A binder for the DUF3791 domain-containing protein from Bacteroidales had to fit a chemically mixed site. Its helices presented aliphatic side chains and tyrosine rings beside charged glutamates, with a short loop at the edge. The problem was to cover nonpolar surface without crowding it or burying polar groups without partners.

The target sequence was: MLPYLVELTREERILGFVATSIETLSRRLNRPYIEVYAAMKESGALQYMVDCYEPLHTQSREYVDDSILEFIHNRNISI

The starting binder, a nanobody, was: QVQLQESGGGLVQAGGSLRLSCAASGRTSNIGRMGWFRQAPGKEREFVAAVILVFGLSYYADSVKGRFTISRDNAKNTVFLQMNSLKPEDTAVYYCAGFEGLSFDFSLDAAAYWGKGTQVTVSS

Predicted starting complex, target first:
């Protein structure tokens, strides 16, 4: 039973979208959440996901996560 | 194996404050969220507060909102519960919970790890 249900704001939906990429990339790369998050933030991929949430969140998980990795690697951040 | 260790419980007068701590040790890399539940005698364990560690985002039960604050120290895998303006109805055993992943599901069933609990008693 879920004792705490929250209706999600747009901001919370975007954070859920980001959280999903952190989880899937963490598993794909075998890296801790905090390291994946830091790379996404430093590279600008995090801001890209926020700014482009509307068109991005309808794409496949694979497409989104590949785009994030490209963002990170194009800025020479090792992950 | 993950261990959660609570501290900071005790006896306090109504209107007073307490600060609880919970330190996670062991294989903590998959703990993405931590929080607090409480259980008063004869009642079901209920959600109090939680934080999504990487984001620092906090969630509270309505009964404690404005009075309790959850915070974290990611470097030490530790969360804190600052409890202000305590009332006798806050009397309970407070349990630390750890959750894997980053979802917004803070149900009892979603918790993967539990501490032993710390008693908080608020006298009138």
């Amino acid at each position: 039973m879920l004792p705490y249900l929250v209706e999600l704001t747009r901001e919370e939906r975007i954070l859920g979208f980001v959280a999903t990429s952190i989880e899937t990339l963490s598993r794909r790369l075998n890296r801790p959440y905090i390291e994946v998050y830091a790379a996404m933030k430093e590279s600008g991929a995090l801001q890209y996901m926020v700014d482009c949430y509307e068109p991005l969140h309808t794409q496949s998980r694979e497409y989104v996560d590949d785009s994030i990795l490209e963002f990170i690697h194009n800025r020479n951040i090792s992950i | 194996q993950v261990q959660l260790q609570e501290s900071g419980g005790g006896l306090v007068q109504a209107g007073g404050s307490l600060r609880l701590s919970c330190a996670a040790s062991g294989r903590t890399s998959n703990i993405g969220r931590m929080g607090w539940f409480r259980q008063a005698p004869g009642k079901e364990r209920e959600f109090v507060a939680a934080v999504i560690l990487v984001f620092g985002l906090s969630y509270y039960a309505d009964s404690v909102k404005g009075r309790f604050t959850i915070s974290r120290d990611n470097a030490k895998n530790t969360v804190f519960l600052q409890m202000n303006s305590l009332k006798p109805e806050d009397t309970a055993v407070y349990y630390c919970a750890g959750f894997e992943g980053l979802s917004f599901d803070f149900s009892l069933d979603a918790a993967a790890y539990w501490g032993k609990g710390t008693q908080v008693t608020v006298s009138s």

All structures and binding outcomes described here were computed, not measured. Residues are numbered sequentially along each chain, not by an antibody scheme.

The nanobody initially met the target mainly through two loops, CDR2 (Val54, Phe55 and Leu57) and CDR3 (Gly101, Leu102 and Phe104). Each step was made on the running best and compared with it, and only improvements were carried forward.

The first step changed Phe55 to Trp and Ser107 to Gln, and predicted affinity was far lower. Phe55 had nestled among target Leu15, Val18, Ala19, Ile22 and Tyr37, while Ser107 in CDR3 only grazed target Leu2. The variant could not be placed reliably. The larger indole may have crowded the hydrophobic patch, but this step did not separate the substitutions.

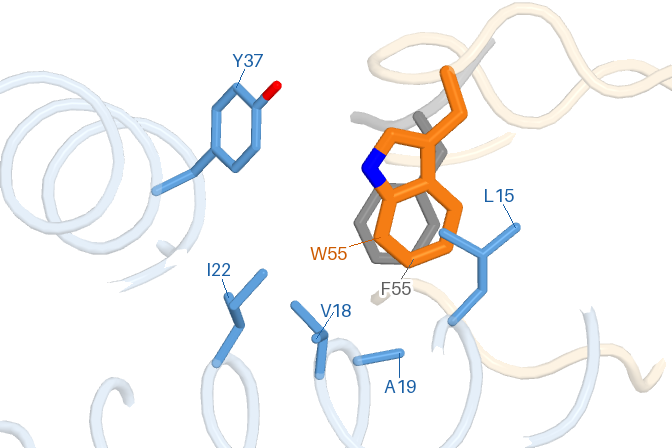
Phe55 to Trp, with the old side chain in gray, the new in orange, and target Leu15, Val18, Ala19, Ile22 and Tyr37 in blue. The close-ups each come from a single predicted structure, whose polar contacts are dashed; the discussion ignores those that don't recur across predictions.

Pairing Gly32 to Asp with Phe104 to Leu was predicted to be very harmful. Gly32 in CDR1 had brushed target Tyr33, and Phe104 had rested on target Leu15. No dependable pose emerged, and either the added carboxylate or the lost ring could have been responsible.

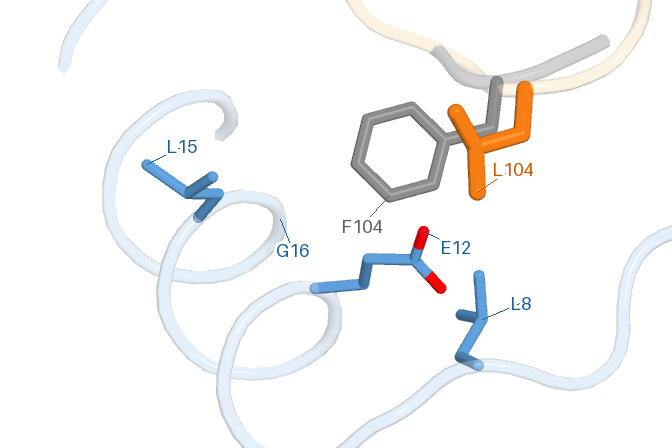
Phe104 to Leu, laid onto the earlier pose, with target Leu8, Glu12, Leu15 and Gly16.

Changing Leu102 to Ser greatly reduced predicted binding. The leucine had lain against target Ala19, Ile22, Glu23 and Tyr33, with its backbone hydrogen-bonded to that glutamate. Serine offered the same backbone but gave no settled complex, suggesting that the nonpolar side chain held this part of CDR3 in place.

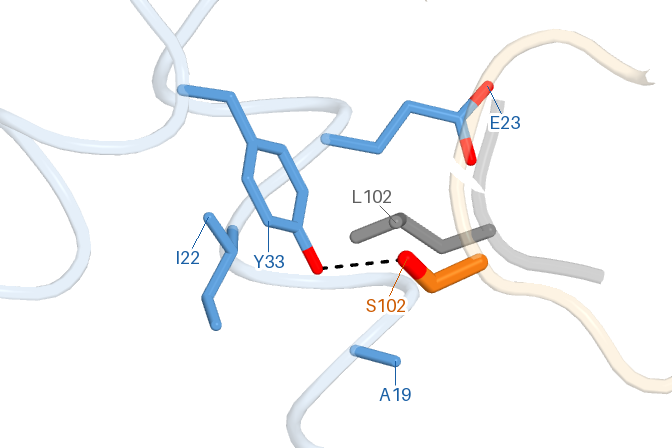
Leu102 to Ser, with target Ala19, Ile22, Glu23 and Tyr33.

Phe55 to Arg was computed to be strongly unfavorable. A charged group replaced the ring that had covered the patch around target Val18 and Ile22, and the pose became uncertain. Stripping water from arginine in such nonpolar surroundings was probably costly.

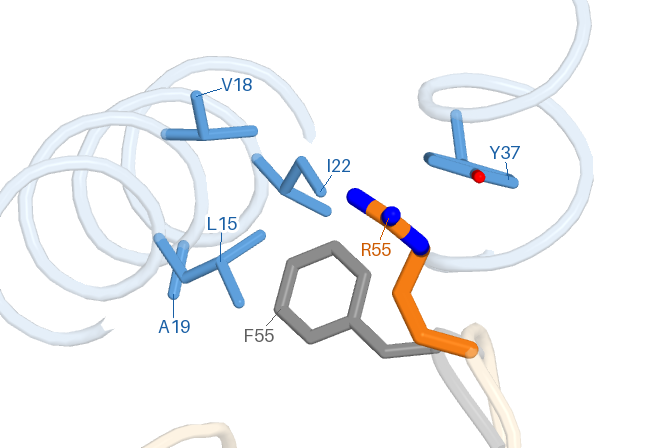
Phe55 to Arg, laid onto the earlier pose, with target Leu15, Val18, Ala19, Ile22 and Tyr37.

With Gly32 to Asn, predicted affinity was much lower. The light touch on target Tyr33 gave way to an unresolved interface. Glycine fits tight spaces and adopts backbone angles that other residues resist, and either property might have mattered here.

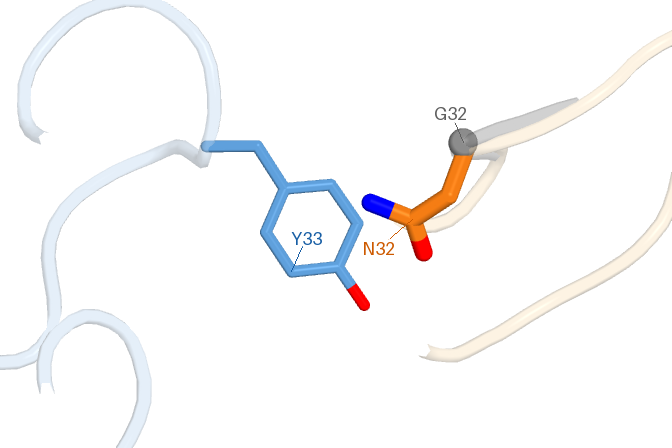
Gly32 to Asn, laid onto the earlier pose beside target Tyr33.

Gly32 to Tyr was expected to hurt badly. A ring could in principle have stacked against target Tyr33, which glycine hardly reached, but no reliable arrangement appeared. An aromatic side chain seemed as unwelcome as an amide.

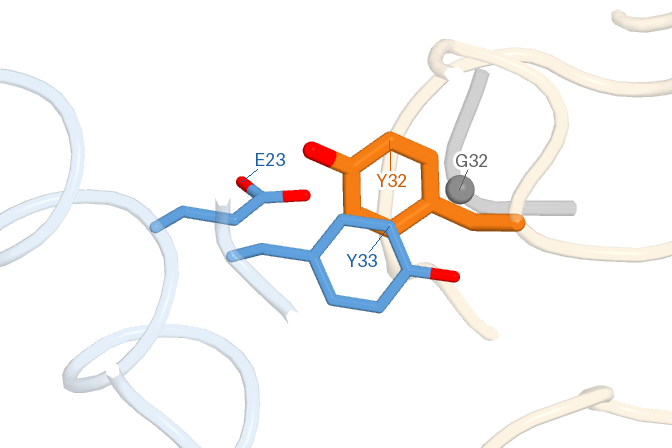
Gly32 to Tyr, with target Glu23 and Tyr33.

The next step combined Leu102 to Phe with Asp109 to Leu, and predicted binding was reduced. Leu102 had fitted between target Ile22, Tyr33 and their neighbors, whereas Asp109 in CDR3 had no lasting contact. The variant's placement was uncertain. A rigid ring may have suited the space less well than a branched chain, or losing the aspartate may have disturbed the loop.

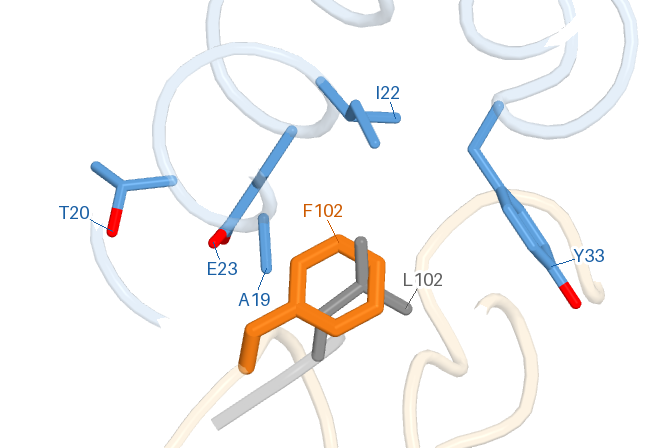
Leu102 to Phe, with target Ala19, Thr20, Ile22, Glu23 and Tyr33.

Phe55 to Trp, now made alone, was predicted to be harmful. The packing between target Leu15 and Tyr37 again gave way to an ill-defined pose, consistent with a size limit. The loss was smaller than in the first step, suggesting that Ser107 to Gln had added to the damage there.

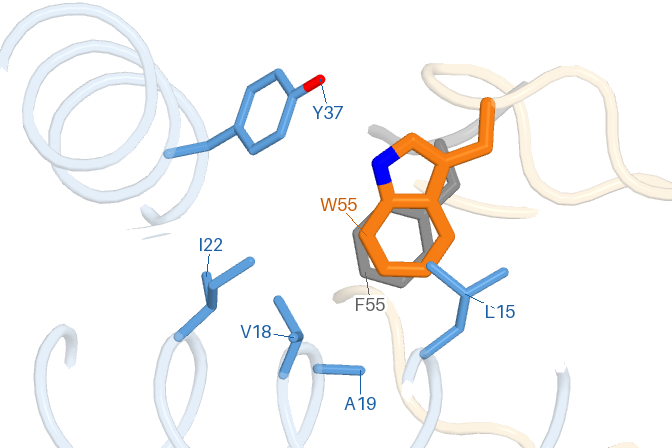
Phe55 to Trp, with target Leu15, Val18, Ala19, Ile22 and Tyr37.

Leu108 to Thr left predicted binding essentially unchanged. Neither residue at this CDR3 position made steady contact with the target, which probably explained the tolerance. The starting design remained the running best.

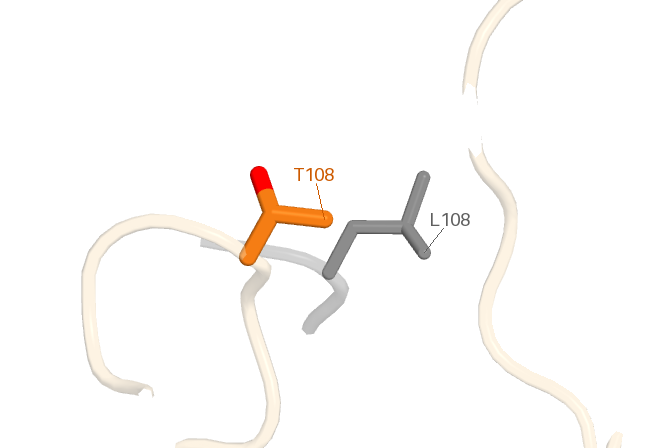
Leu108 to Thr, with no target residue near enough to be drawn.

Changing Gly32 to Leu was computed to be highly unfavorable. Where glycine had skimmed target Tyr33, leucine left no trustworthy pose. Polar, aromatic and aliphatic replacements had now fared alike, pointing to space or backbone shape as the constraint.

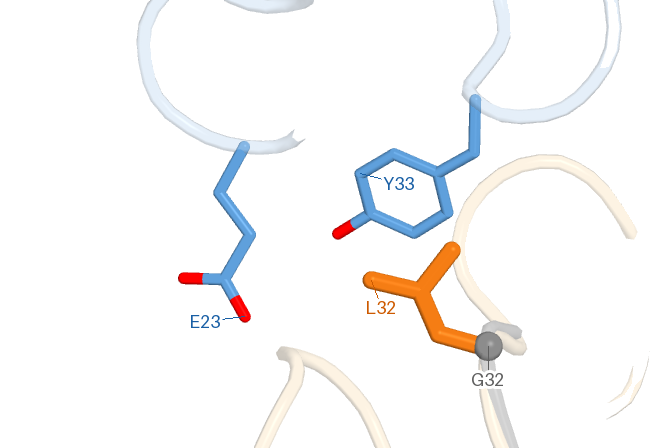
Gly32 to Leu, laid onto the earlier pose, with target Glu23 and Tyr33.

When Phe55 to Tyr accompanied Gly101 to His, predicted affinity was far lower. Phe55 had occupied the hydrophobic patch, and the Gly101 backbone had hydrogen-bonded to target Tyr33. The variant had no clear binding mode. A buried hydroxyl at position 55, new bulk beside that hydrogen bond, or both could have explained the loss.

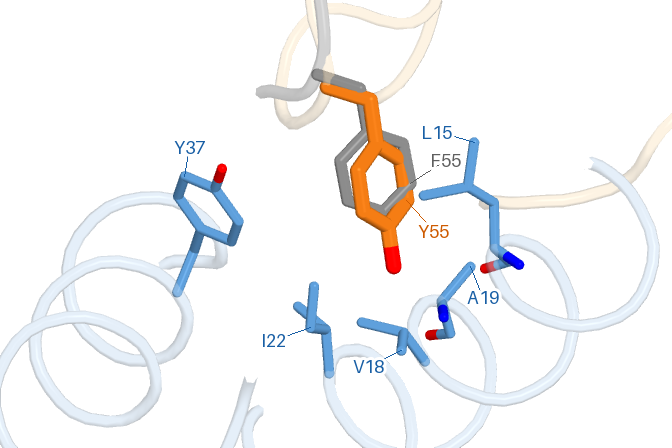
Phe55 to Tyr, laid onto the earlier pose, with target Leu15, Val18, Ala19, Ile22 and Tyr37.

Leu57 to Thr was predicted to be helpful, and the variant became the running best. Leucine had pressed against target Leu15, whereas threonine scarcely reached it, so the contacts did not explain the gain. A smaller, more polar, beta-branched residue may have suited the exposure or conformation of this part of CDR2.

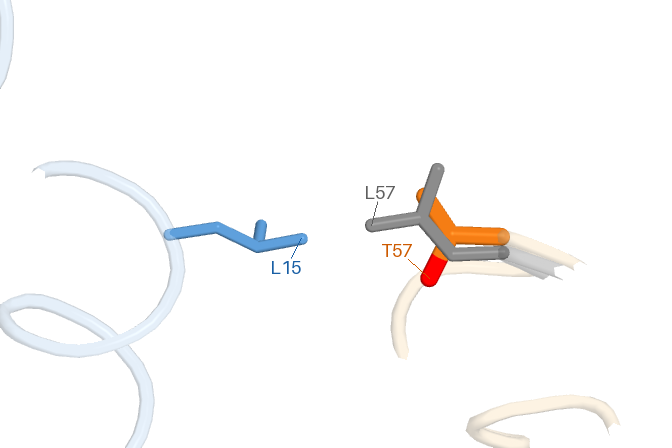
Leu57 to Thr, beside target Leu15.

On the design carrying Thr57, Gly101 to Leu sharply reduced predicted binding. Glycine had brought its backbone within hydrogen-bonding distance of target Tyr33, but the variant could not be positioned with confidence. As may have happened with histidine, a bulky side chain probably obstructed this close approach.

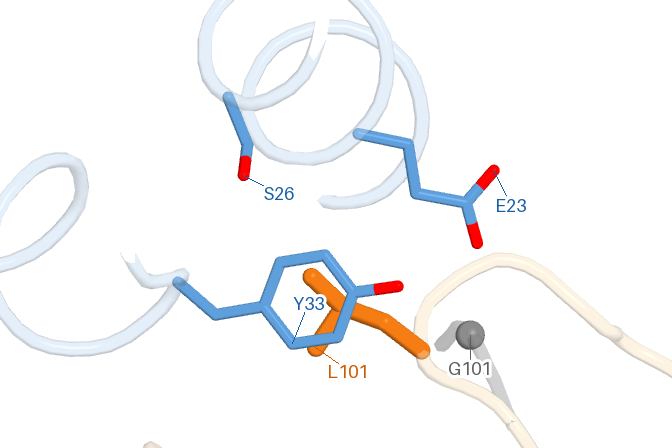
Gly101 to Leu, laid onto the earlier pose, with target Glu23, Ser26 and Tyr33.

With Ser29 to Phe, predicted affinity was higher. Serine in CDR1 had only grazed target Tyr33, whereas phenylalanine lay against Asn30, Arg31 and Pro32 of the target's loop. Proline rings and the methylene groups of polar residues offer useful surfaces to an aromatic ring, so the gain plausibly came from a wider interface. Phe29 joined Thr57 in the running best.

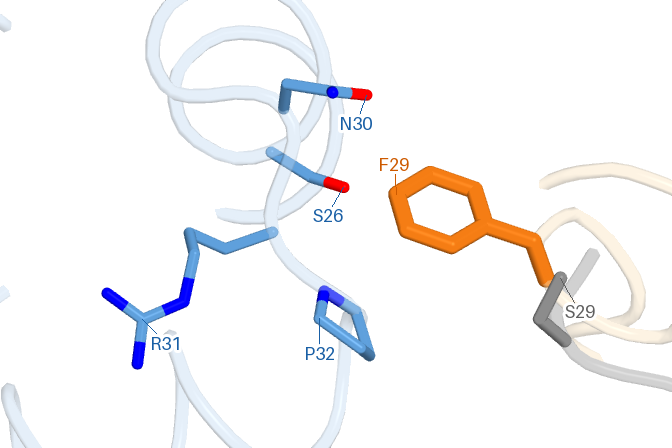
Ser29 to Phe, with target Ser26, Asn30, Arg31 and Pro32.

Changing binder Asn30 to Arg together with Phe99 to Tyr was expected to hurt. Position 30 in CDR1 touched target Tyr33 lightly before and after, and position 99 in CDR3 had no stable contact in either design. Elsewhere, however, Phe29 lost its packing against target Asn30, and Leu102 lost its backbone hydrogen bond to target Glu23. One or both substitutions may have shifted the loops.

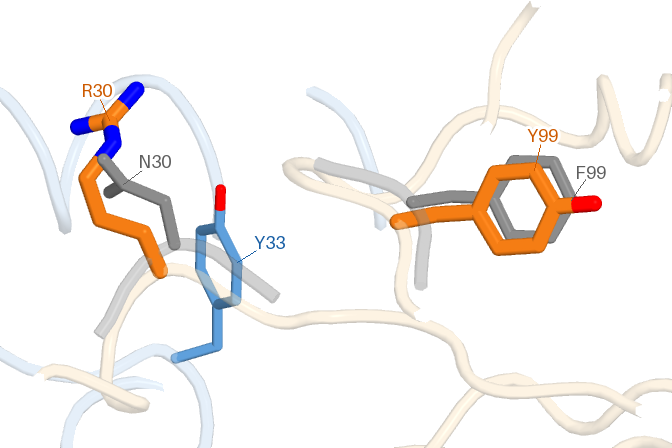
Binder Asn30 to Arg and Phe99 to Tyr, with target Tyr33.

Phe104 to Leu, made alone, was computed to be unfavorable. The ring had rested on target Leu15, while leucine kept no steady contact. Hydrophobicity was apparently insufficient without the reach of phenylalanine.

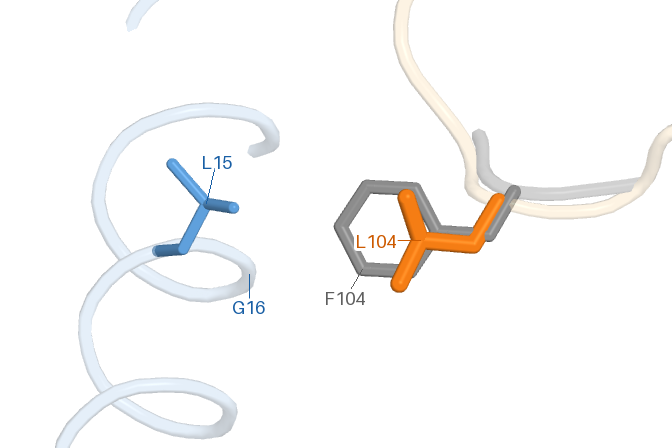
Phe104 to Leu, with target Leu15 and Gly16.

Together, Phe55 to Asn and Gly101 to Ile were predicted to be severely harmful. The first put an amide where a ring had covered nonpolar target surface, and the second added a branched side chain beside the hydrogen bond to target Tyr33. No convincing pose remained, and either substitution could have accounted for that.

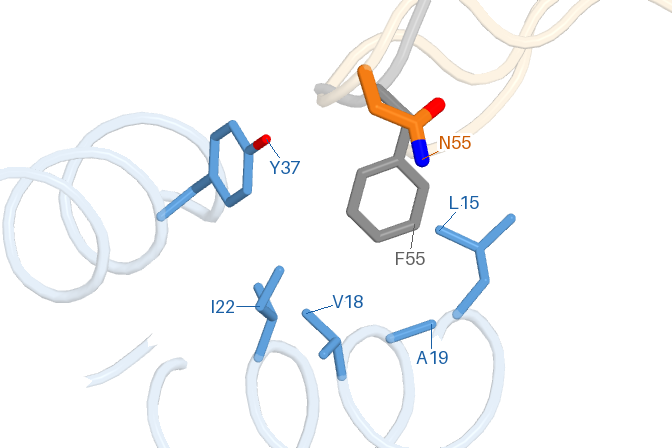
Phe55 to Asn, laid onto the earlier pose, with target Leu15, Val18, Ala19, Ile22 and Tyr37.

Combining Ile31 to Val with Phe55 to Leu improved predicted binding, and both entered the running best. Binder position 31 in CDR1 kept its slight contact with target Tyr33. Leu55 covered less of the patch than phenylalanine had, meeting target Ala19 and Tyr37, while Thr57 now settled against target Leu15. A smaller hydrophobic residue may have let CDR2 seat more comfortably, but neither substitution was tested alone.

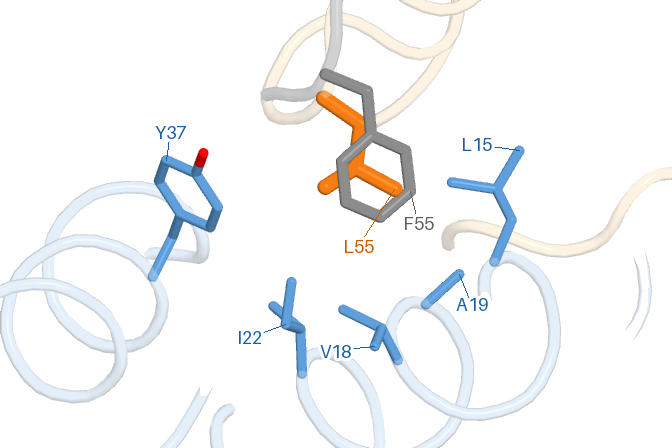
Phe55 to Leu, with target Leu15, Val18, Ala19, Ile22 and Tyr37.

Binder Asn30 to Arg, this time by itself, made predicted affinity much lower. Both residues merely brushed target Tyr33, so the contacts offered no explanation. Asparagine may have supported the shape of CDR1, which would also fit the earlier loss when this substitution was paired with Phe99 to Tyr.

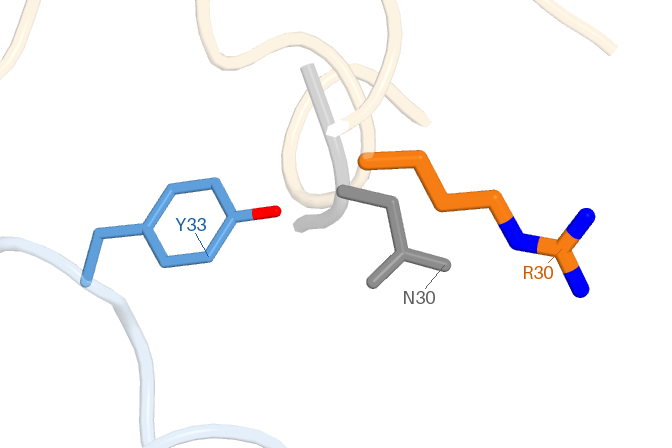
Binder Asn30 to Arg, beside target Tyr33.

The best design overall carried Ser29 to Phe, Ile31 to Val, Phe55 to Leu and Leu57 to Thr. Its predicted affinity was far higher than that of the starting nanobody, and its interface was modelled with confidence.

Its sequence was: QVQLQESGGGLVQAGGSLRLSCAASGRTFNVGRMGWFRQAPGKEREFVAAVILVLGTSYYADSVKGRFTISRDNAKNTVFLQMNSLKPEDTAVYYCAGFEGLSFDFSLDAAAYWGKGTQVTVSS

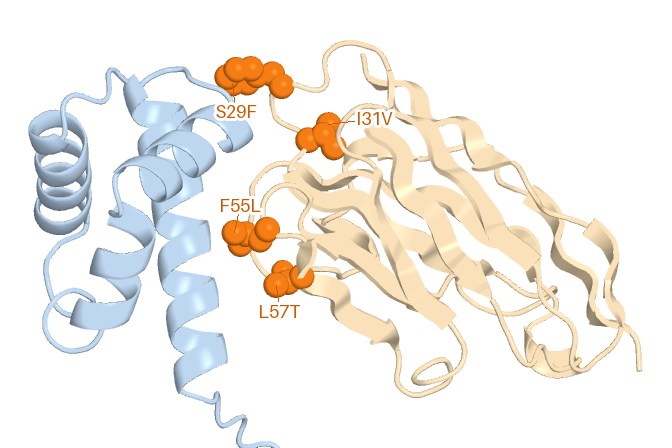
The whole final complex, with the target in pale blue, the binder in pale orange and the side chains that differ from the start as orange spheres.

Against this target, the predictions favored well-sized hydrophobic side chains on the helices. Binder Leu102 covered target Ala19, Ile22, Glu23 and Tyr33, and the ring of Phe104 reached target Leu15 and Gly16. Val54, which was never varied, lay against target Tyr33, Ile34 and Tyr37. Position 55 suited a nonpolar residue no larger than phenylalanine, with leucine preferred in combination with Val31. Backbone hydrogen bonds from Gly101 to target Tyr33 and from Leu102 to target Glu23 supplied polar partners. Around this core, the predictions favored threonine over leucine at binder position 57 and an aromatic ring at position 29 against the target's loop.

They disfavored replacing binder Gly32 or Gly101, placing tryptophan or arginine at position 55, shrinking Leu102 to serine or Phe104 to leucine, and introducing arginine at position 30. Binder positions 30 and 32 showed that a residue could matter greatly to predicted binding while hardly touching the target.